Q: The target is an OB-fold nucleic acid binding domain-containing protein from Flavobacteriaceae.

Target sequence: MEAKPEVYLNAETLISHFKNKDENFLEAEKIVSIEGTIKEINSLNNRMTILLEGGVDESACVICDMQTDQTKGLKKFKPKDTIRLKGVFKGFLKDAIFLNCVISQRKINE

Starting nanobody binder, numbered sequentially along the chain: QVQLQESGGGLVQPGGSLRLSCAASGTSFDSPYVGWYRQAPGKERELVASILIFGRIDYAESVEGRFTISRDNVKNTLYLQMNSLKPEDTAMYYCRDLATNSWGQGTQVTVSS

The two are predicted to dock like this:
Amino acid sequence: MEAKPEVYLNAETLISHFKNKDENFLEAEKIVSIEGTIKEINSLNNRMTILLEGGVDESACVICDMQTDQTKGLKKFKPKDTIRLKGVFKGFLKDAIFLNCVISQRKINE
Amino acid sequence: QVQLQESGGGLVQPGGSLRLSCAASGTSFDSPYVGWYRQAPGKERELVASILIFGRIDYAESVEGRFTISRDNVKNTLYLQMNSLKPEDTAMYYCRDLATNSWGQGTQVTVSS
């Protein structure tokens, strides 16, 4: 299960590129390490979705659907916290969509 | 293995309506993410609508207000209600289970006078 990220991005950077119509910035199905400020955490039927802010005054966000084994690790996070996730980019509609996301606990600069 | 079969496409006049269906066999649409894509001639497939199992629904800007995605977990069927159809909606429409990367074979929608 330890797929290496192909791309490292900030949520605001990703949203900025798509809002500027740079639709080739990131191909679907790429594994991405995405960092951002939590806008919202949703939970239903033991499944969690994290929304990352897309920027100041920006309504578009990054939607990250978490793998089911990530629920315990997410309990310590709240809106306004910074979080880094790894997931599969699926595309951009109104928001950028990532699936199969996990918390990236590797904040090691080594 | 998930097997997906689209139906409900056809020829319709501008302003008309169609309802697409996508039946799943082998497994259910209990997977977390399902959606409809379309591919117009000479273009890449694009996401049209998606539904998360938590009830979050997203639409492409070009179809918002006109298309409605829905899901019937008892019948293992995903739907796309298409209203106020325009010629630019002409495309092959595919359903997809995003979690398993499964695709259907497609159903053609043609909007023409």
């Amino acid at each position: 299960m330890e797929a290496k990220p192909e791309v490292y991005l900030n949520a605001e950077t990703l949203i900025s590129h798509f809002k500027n119509k740079d639709e080739n910035f990131l191909e679907a199905e790429k594994i991405v390490s995405i960092e951002g400020t939590i806008k919202e955490i949703n939970s239903l039927n033991n499944r969690m979705t994290i929304l990352l802010e897309g920027g100041v005054d920006e309504s578009a966000c990054v939607i990250c659907d978490m793998q089911t084994d990530q629920t315990k690790g997410l309990k310590k996070f709240k809106p306004k916290d910074t979080i880094r996730l790894k997931g599969v980019f699926k595309g951009f509609l109104k928001d950028a969509i990532f699936l199969n996301c996990v918390i990236s606990q590797r904040k090691i600069n080594e | 293995q998930v097997q997906l079969q689209e139906s409900g496409g056809g020829l319709v006049q501008p302003g008309g309506s169609l309802r697409l269906s996508c039946a799943a066999s082998g497994t259910s649409f209990d997977s977390p993410y399902v959606g409809w894509y379309r591919q117009a001639p000479g273009k890449e497939r694009e996401l049209v609508a998606s539904i998360l199992i938590f009830g979050r629904i997203d639409y492409a800007e070009s179809v918002e207000g006109r298309f409605t995605i829905s899901r019937d977990n008892v019948k293992n069927t995903l739907y796309l209600q298409m209203n106020s159809l325009k010629p630019e909606d002409t495309a092959m429409y595919y359903c997809r289970d995003l979690a398993t990367n499964s695709w259907g074979q497609g159903t053609q929608v043609t909007v023409s006078s």

A: All the structures and binding effects discussed here are computed predictions, not measurements.

Q: Is binding worse or better with the binder replacements Leu52 to Pro and Asp58 to Leu?

A: Worse, by prediction, so the starting design stays. In the binder's CDR2, Leu52 grazes target Ile63, and Asp58 sits near the similarly charged target Asp95. The variant has no reliable pose, so its contacts are unknown. Proline may distort the backbone, but the two replacements cannot be judged separately.

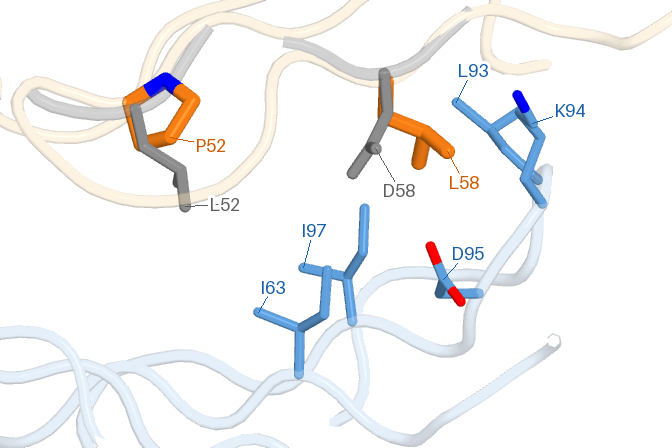
Leu52 to Pro and Asp58 to Leu are laid onto the earlier pose, with old side chains gray, new ones orange, and target Ile63, Leu93, Lys94, Asp95 and Ile97 blue. Only one of the repeated predictions is pictured each time, with dashes for its possible hydrogen bonds; the text counts only contacts that most of the models share.

Q: If we swap in Asp58 to Thr alone, does the binder hold on any differently?

A: Not really; predicted binding is about the same, and the starting design stays. Threonine removes the negative charge beside target Asp95 and rests against target Lys94. Relieving that repulsion is apparently not enough.

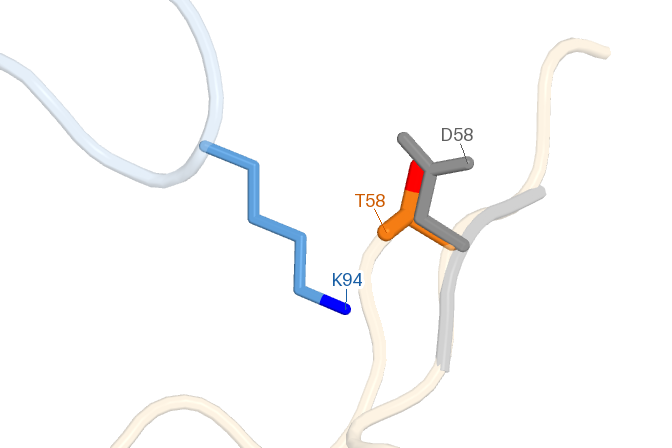
Asp58 to Thr is shown beside target Lys94, with the old binder laid onto the new pose.

Q: Say whether Ile53 to Asp with Phe54 to Asn hurts or helps.

A: It hurts predicted binding, and neither is kept. In CDR2, Ile53 lies against target Arg47, and Phe54 against target Leu44 and Thr49. The variant cannot be placed with confidence. Small polar side chains may give up useful nonpolar packing here.

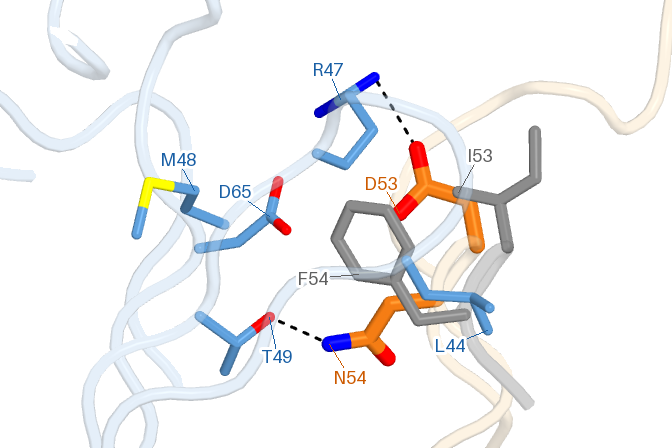
Ile53 to Asp and Phe54 to Asn are shown with target Leu44, Arg47, Thr49 and Asp65.

Q: Is binding worse or better with Asp58 to Arg and Leu98 to Ala?

A: Better in the prediction, making this the best design so far. Where aspartate faced a like charge, binder Arg58 forms a salt bridge with target Asp95 and lies along target Leu93 and Lys94. In CDR3, Ala98 retains leucine's backbone hydrogen bond to target Lys90. Binder Leu52 gains packing against target Ile63 and Ile97, and binder Pro32 against target Leu99, while binder Tyr33 leaves target Asp65. Charge reversal is a plausible cause, though this trial does not isolate it.

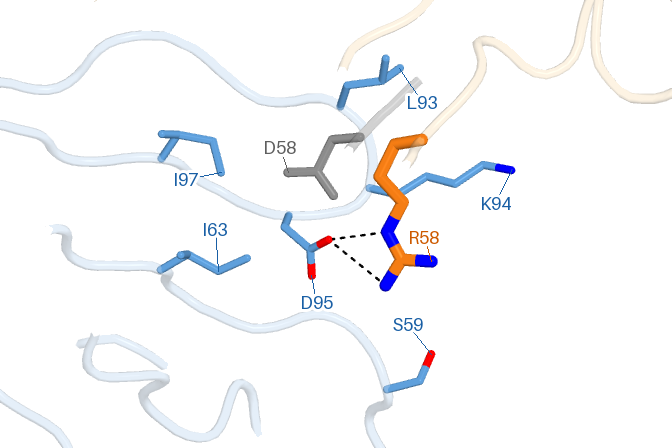
Asp58 to Arg is shown with target Leu93, Lys94 and Asp95.

Q: If we swap in Ile53 to His, does the hold change?

A: Yes, the binder is predicted to hold on far better, and His53 is carried forward. Like isoleucine, it rests against target Arg47, but it adds a hydrogen bond to target Thr49. Binder Arg58 also gains a hydrogen bond to the backbone of target Ser59. A ring that can both pack and hydrogen bond seems to suit this partly polar patch.

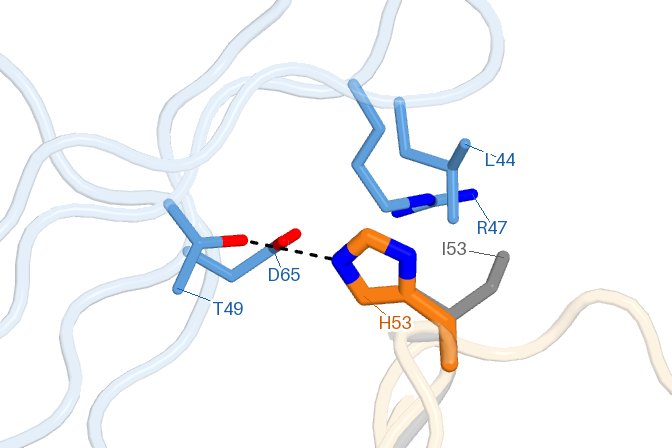
Ile53 to His is shown with target Leu44, Arg47, Thr49 and Asp65.

Q: Does Pro32 to Phe with His53 to Val hurt or help?

A: It hurts modelled binding greatly, and both are dropped. In CDR1, Pro32 touches target Arg47, Asp65 and Leu99, whereas phenylalanine keeps only Arg47. Valine meets target Thr49 but lacks histidine's hydrogen bond and its contact with target Arg47. The pose shifts: binder Tyr33 gains a hydrogen bond to target Asp65, but binder Arg56, Arg58 and Tyr59 lose contacts. Either replacement could be responsible.

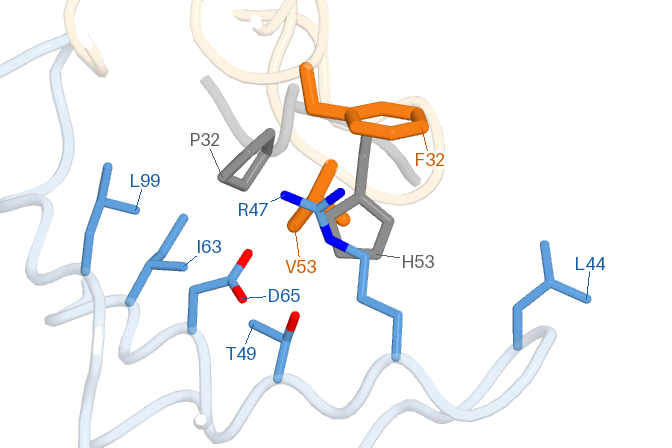
Pro32 to Phe and His53 to Val are shown with target Arg47, Thr49, Asp65 and Leu99.

Q: Is binding worse or better with Ala99 to Asp?

A: Far worse, as computed, so alanine stays. This CDR3 alanine just brushes target Leu99, and aspartate finds no lasting partner. Binder Arg96 loses its salt bridge to target Glu29, while binder Leu52 and Arg56 lose packing. A charge beside a nonpolar surface may unsettle the wider interface.

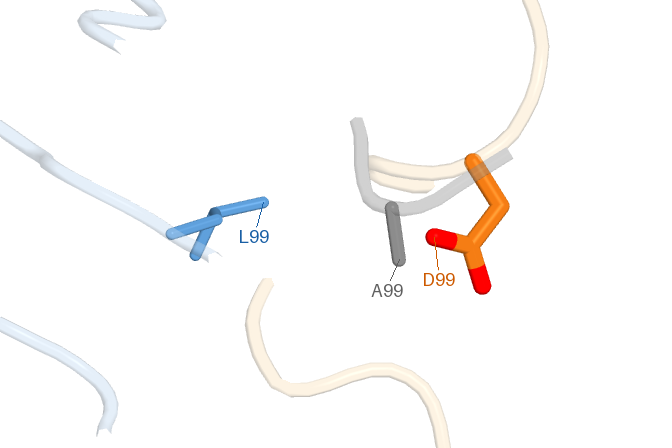
The binder's Ala99 to Asp is shown beside target Leu99.

Q: If we swap in Tyr59 to Ser and Ala98 to Phe, does the binder hold on differently?

A: Yes, its predicted hold is far better, and this becomes the best design so far. Before and after, position 59 in CDR2 makes a backbone hydrogen bond to target Lys94, and position 98 makes one to target Lys90. What is new is a hydrogen bond from binder Asn101 to that same Lys90. CDR3 may sit more favorably, but the contacts do not fully explain so large a gain.

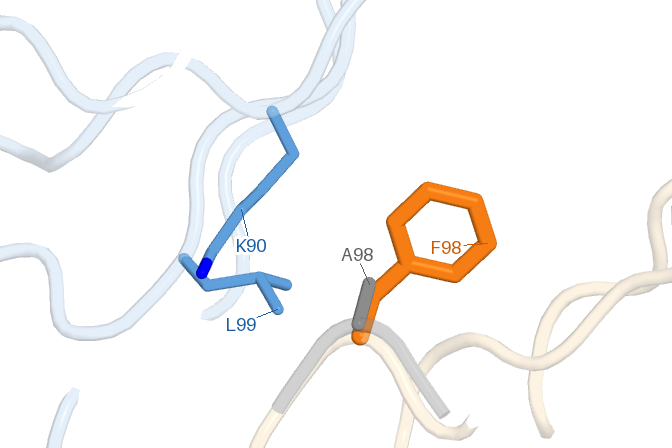
Ala98 to Phe is shown with target Lys90 and Leu99.

Q: Say whether Asp30 to Glu with Arg56 to Gly hurts or helps.

A: It hurts badly in the prediction, and neither is kept. Asp30 in CDR1 makes a backbone hydrogen bond to target Arg47. Arg56 in CDR2 lies against target Ile63 and forms a salt bridge with target Asp95. Neither new residue holds a steady contact, and binder His53 and Arg58 lose hydrogen bonds too. Removing the arginine's reach and charge probably contributes.

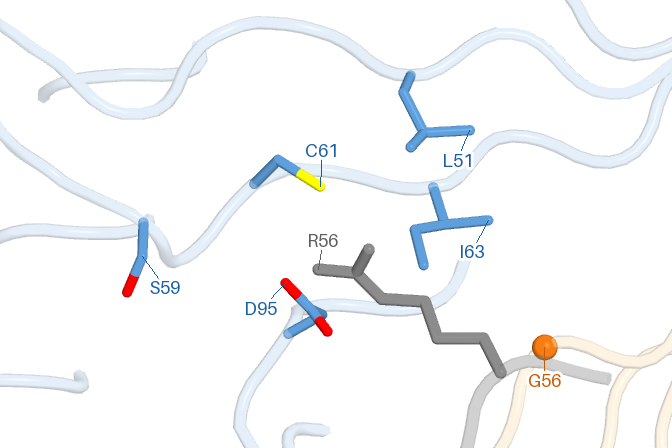
Arg56 to Gly is shown with target Leu51, Ile63 and Asp95.

Q: Is binding worse or better with Arg56 to Tyr and Ser59 to Lys?

A: Predicted binding is worse, so the best design so far stands. Tyrosine still meets target Ile63, but trades the salt bridge with target Asp95 for packing and a hydrogen bond. Binder Lys59 keeps the backbone bond to target Lys94, which gains a salt bridge from binder Glu61. However, binder Arg58 loses its bond to target Ser59. A neutral side chain at 56 may suit the nearby acid less well.

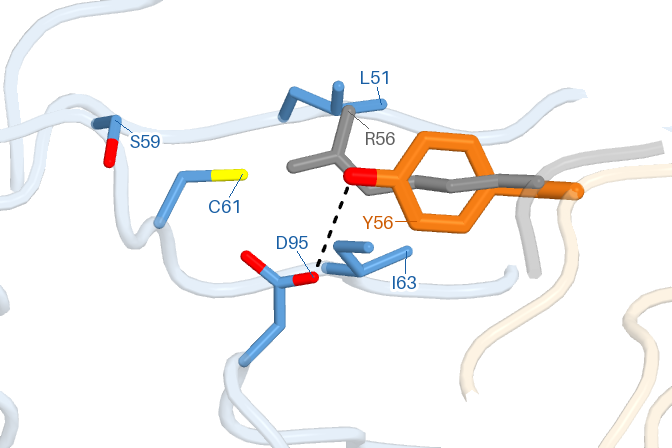
Arg56 to Tyr is shown with target Ser59, Ile63 and Asp95.

Q: If we swap in Leu52 to Val, is the hold any different?

A: Not really; it is computed to be about the same, and leucine stays. Valine keeps the contact with target Ile63 but no longer reaches target Ile97. Binder Phe54 also meets Ile63 as binder Arg56 leaves it. This nonpolar patch seems to tolerate a shorter hydrophobic side chain.

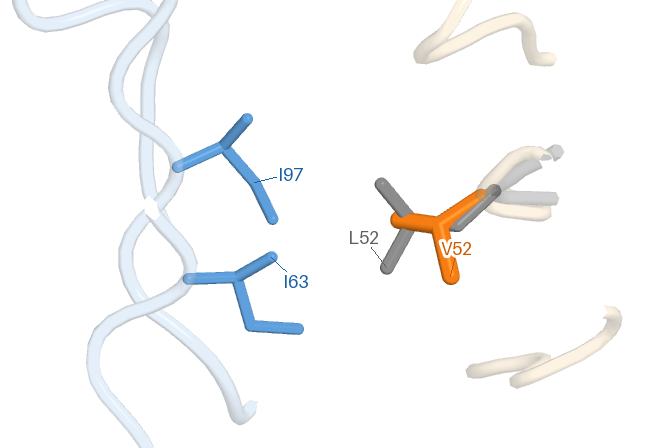
Leu52 to Val is shown with target Ile63 and Ile97.

Q: Does Leu52 to Tyr with Phe54 to Glu hurt or help?

A: It is predicted to hurt, and both are set aside. Tyrosine keeps target Ile63, loses Ile97, and adds packing and hydrogen bonds with target Thr49 and Asp65. Phe54 rests on target Asn42 and Thr49, whereas glutamate only skims target Leu44 and Asn45. Binder His53 and Arg58 lose hydrogen bonds, so the new bonds may come at the expense of existing ones.

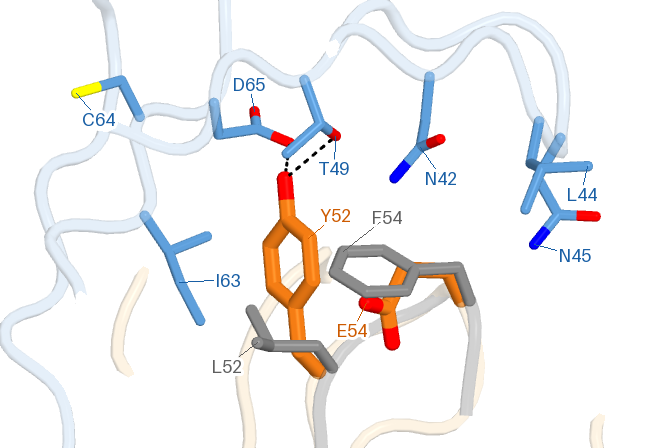
Leu52 to Tyr and Phe54 to Glu are shown with target Asn42, Leu44, Thr49, Ile63 and Asp65.

Q: Is binding worse or better with Phe98 to Ile?

A: Worse, by prediction, so phenylalanine stays. Isoleucine keeps the backbone bond to target Lys90 and adds packing there. Yet binder Arg96 loses its salt bridge to target Glu29, and binder Arg58 its bond to target Ser59. Phenylalanine's advantage may be indirect, through how the loops sit.

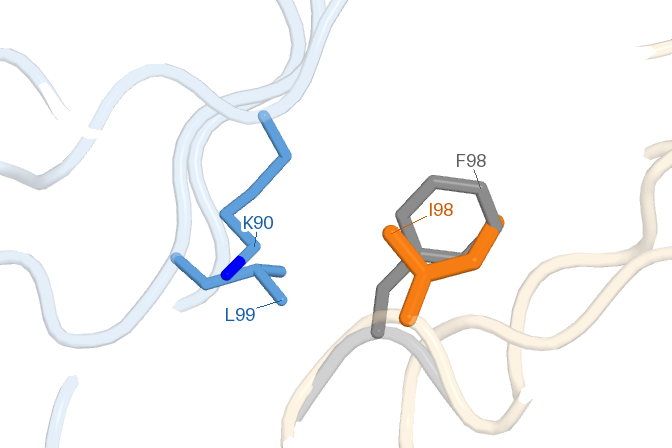
Phe98 to Ile is shown with target Lys90 and Leu99.

Q: If we swap in Asp30 to Ser and Tyr33 to Pro, does the hold change?

A: Yes, the modelled hold is far weaker, and neither is kept. Serine loses the backbone bond to target Arg47. Tyr33 spans target Ile97 and Leu99, while proline reaches only Leu99. Neighboring binder Pro32 loses its packing, despite gains elsewhere by binder Phe54 and Arg96. Consecutive prolines may reshape CDR1.

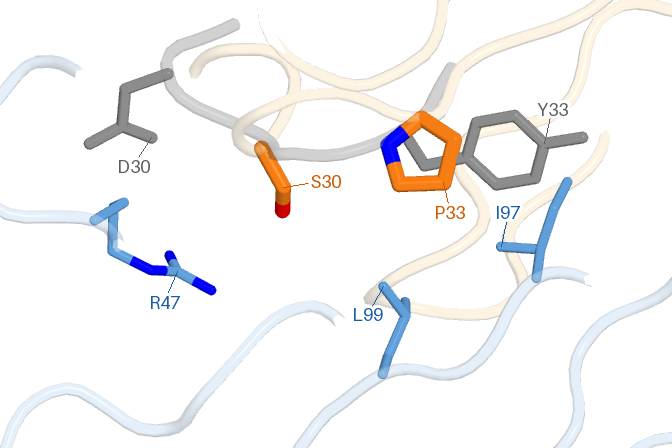
Asp30 to Ser and Tyr33 to Pro are shown with target Arg47, Ile97 and Leu99.

Q: Say whether Tyr33 to Trp with Phe98 to Leu hurts or helps.

A: It hurts predicted binding severely, and both are dropped. Tryptophan keeps target Ile97 but loses Leu99. Leucine touches target Lys90 without the backbone bond, and binder Arg96 loses its salt bridge. Since Leu98 makes that backbone bond in the starting design, the bulkier ring at 33 may be involved, though this trial cannot establish it.

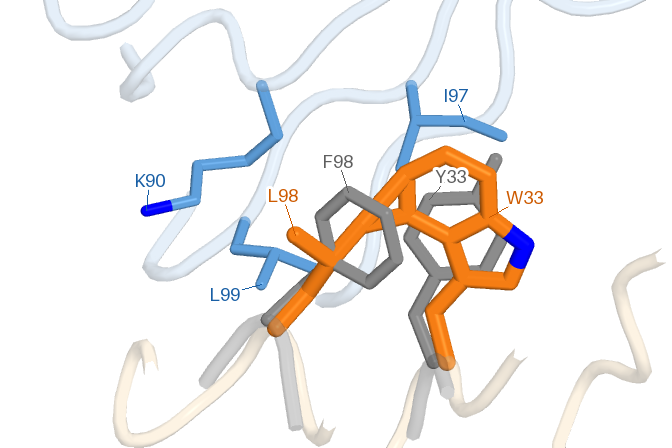
Tyr33 to Trp and Phe98 to Leu are shown with target Lys90, Ile97 and Leu99.

Q: Is binding worse or better with Asp30 to Ser and Tyr33 to Phe?

A: Worse, as modelled, so neither is adopted. Serine only grazes target Arg47, without aspartate's backbone bond. Phenylalanine preserves the packing against target Ile97 and Leu99 and adds target Lys90. The loss is smaller than when Ser30 accompanies Pro33, suggesting that position 33 prefers this ring to proline.

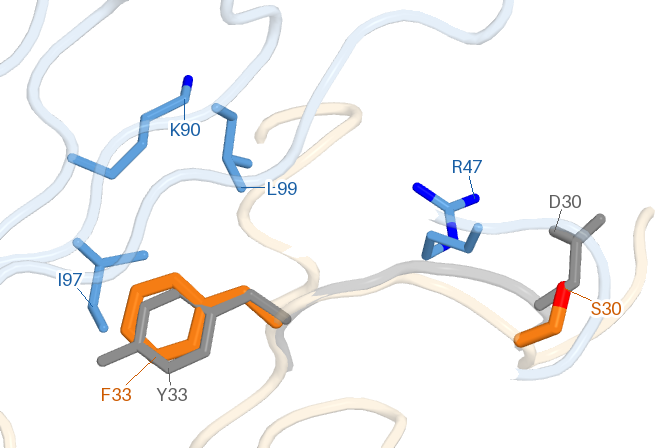
Asp30 to Ser and Tyr33 to Phe are shown with target Arg47, Lys90, Ile97 and Leu99.

Q: If we swap in Ser50 to Ala and Arg58 to Leu, does the binder hold on differently?

A: Yes, it is expected to hold on far worse, and both are discarded. Ser50 in CDR2 scarcely meets target Leu93, whereas Arg58 engages target Ser59, Leu93, Lys94 and Asp95. No trustworthy pose emerges for the variant. Leucine cannot supply arginine's salt bridge or side-chain hydrogen bond, which is a likely but unproven cause.

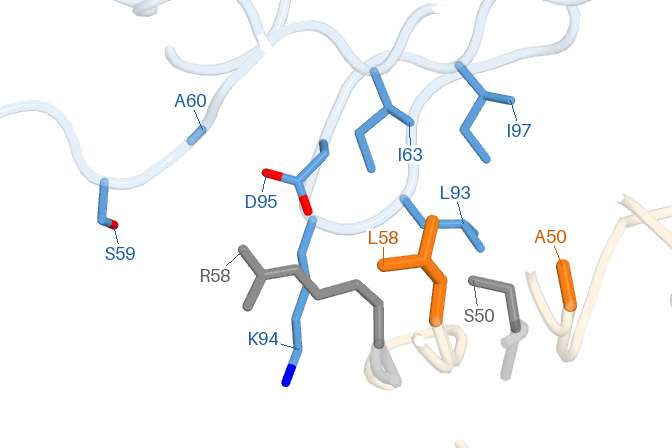
Ser50 to Ala and Arg58 to Leu are shown with target Ser59, Leu93, Lys94 and Asp95.

Q: Does Asp30 to Gln with Arg56 to Asn hurt or help?

A: It hurts computed binding, so the best design so far stands. Glutamine gives up the backbone bond to target Arg47 and merely brushes target Asn45. Asparagine, shorter than arginine and uncharged, hardly reaches target Ile63 and Asp95, and the salt bridge is gone. Either loss could matter.

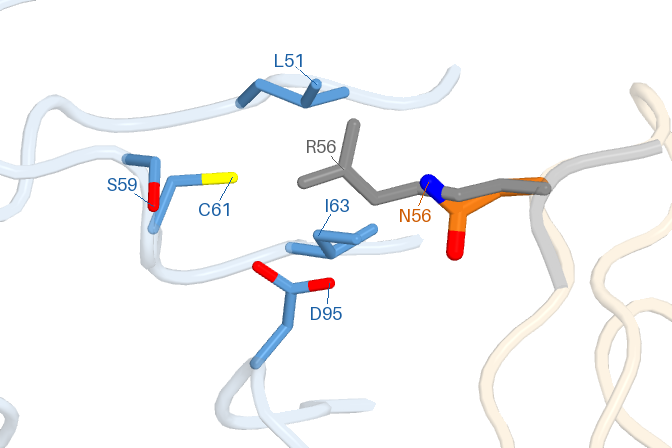
Arg56 to Asn is shown with target Ser59, Ile63 and Asp95.

Q: Is binding worse or better with Tyr33 to Phe and Asn101 to Asp?

A: Worse in the prediction, and neither is kept. Phenylalanine retains target Ile97 but exchanges target Leu99 for Lys90. In CDR3, aspartate loses asparagine's hydrogen bond to target Lys90 and sits near target Glu29. Repulsion is plausible, though the missing tyrosine hydroxyl may also count.

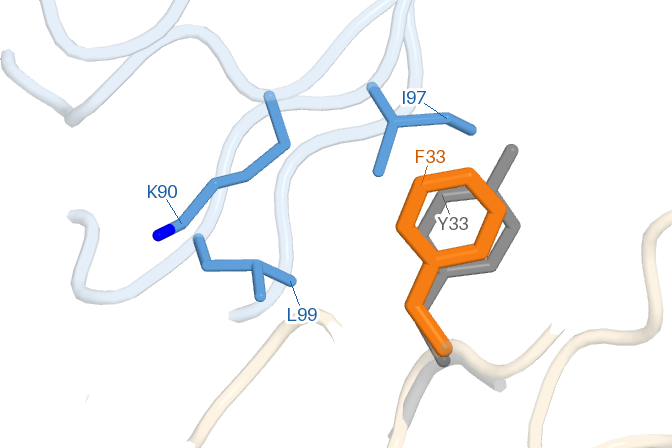
Tyr33 to Phe is shown with target Lys90, Ile97 and Leu99.

Q: Which design is best overall?

A: It is the one carrying Ile53 to His, Asp58 to Arg, Tyr59 to Ser and Leu98 to Phe, the last by way of alanine. It is predicted to bind far better than the start, with a confidently modelled interface.

Its sequence: QVQLQESGGGLVQPGGSLRLSCAASGTSFDSPYVGWYRQAPGKERELVASILHFGRIRSAESVEGRFTISRDNVKNTLYLQMNSLKPEDTAMYYCRDFATNSWGQGTQVTVSS

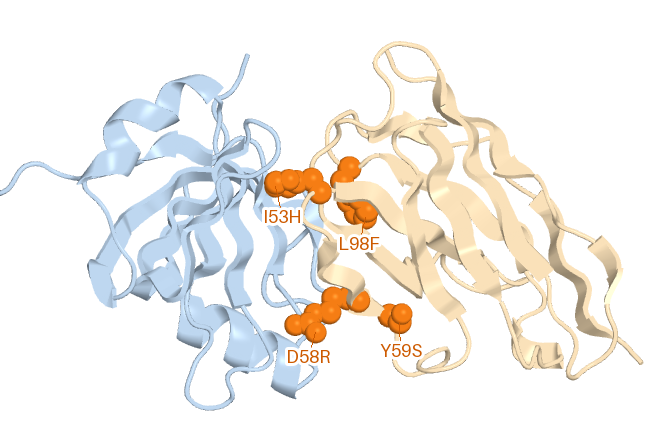
The whole final complex is shown with the target pale blue, the binder pale orange, and side chains that differ from the start as orange spheres.

Q: What does this target want from a binder?

A: The predictions favor long, positive side chains around target Asp95, supplied by binder Arg56 and Arg58. They favor histidine at 53, packing against target Arg47 while hydrogen bonding to target Thr49, with binder Phe54 alongside. The target's nonpolar Ile63, Ile97 and Leu99 suit binder Pro32, Tyr33 and a modest hydrophobic residue at 52, where leucine and valine fare alike.

In CDR3, they favor Phe98 and a neutral Asn101, both bonding to target Lys90, and Arg96 paired with target Glu29. Binder Asp30 and Ser59 add backbone bonds to target Arg47 and Lys94 respectively. Framework Leu47 and Glu64 meet target Leu93 and Lys94, though no trial varies them.

The predictions argue most directly against aspartate at binder position 99 and isoleucine at 98. Less certainly, because the replacements come in pairs, they disfavor proline at 33 or 52, acids at 53, 54 or 101, bulkier rings at 32, 33 or 52, and giving up Asp30, Arg56 or Arg58.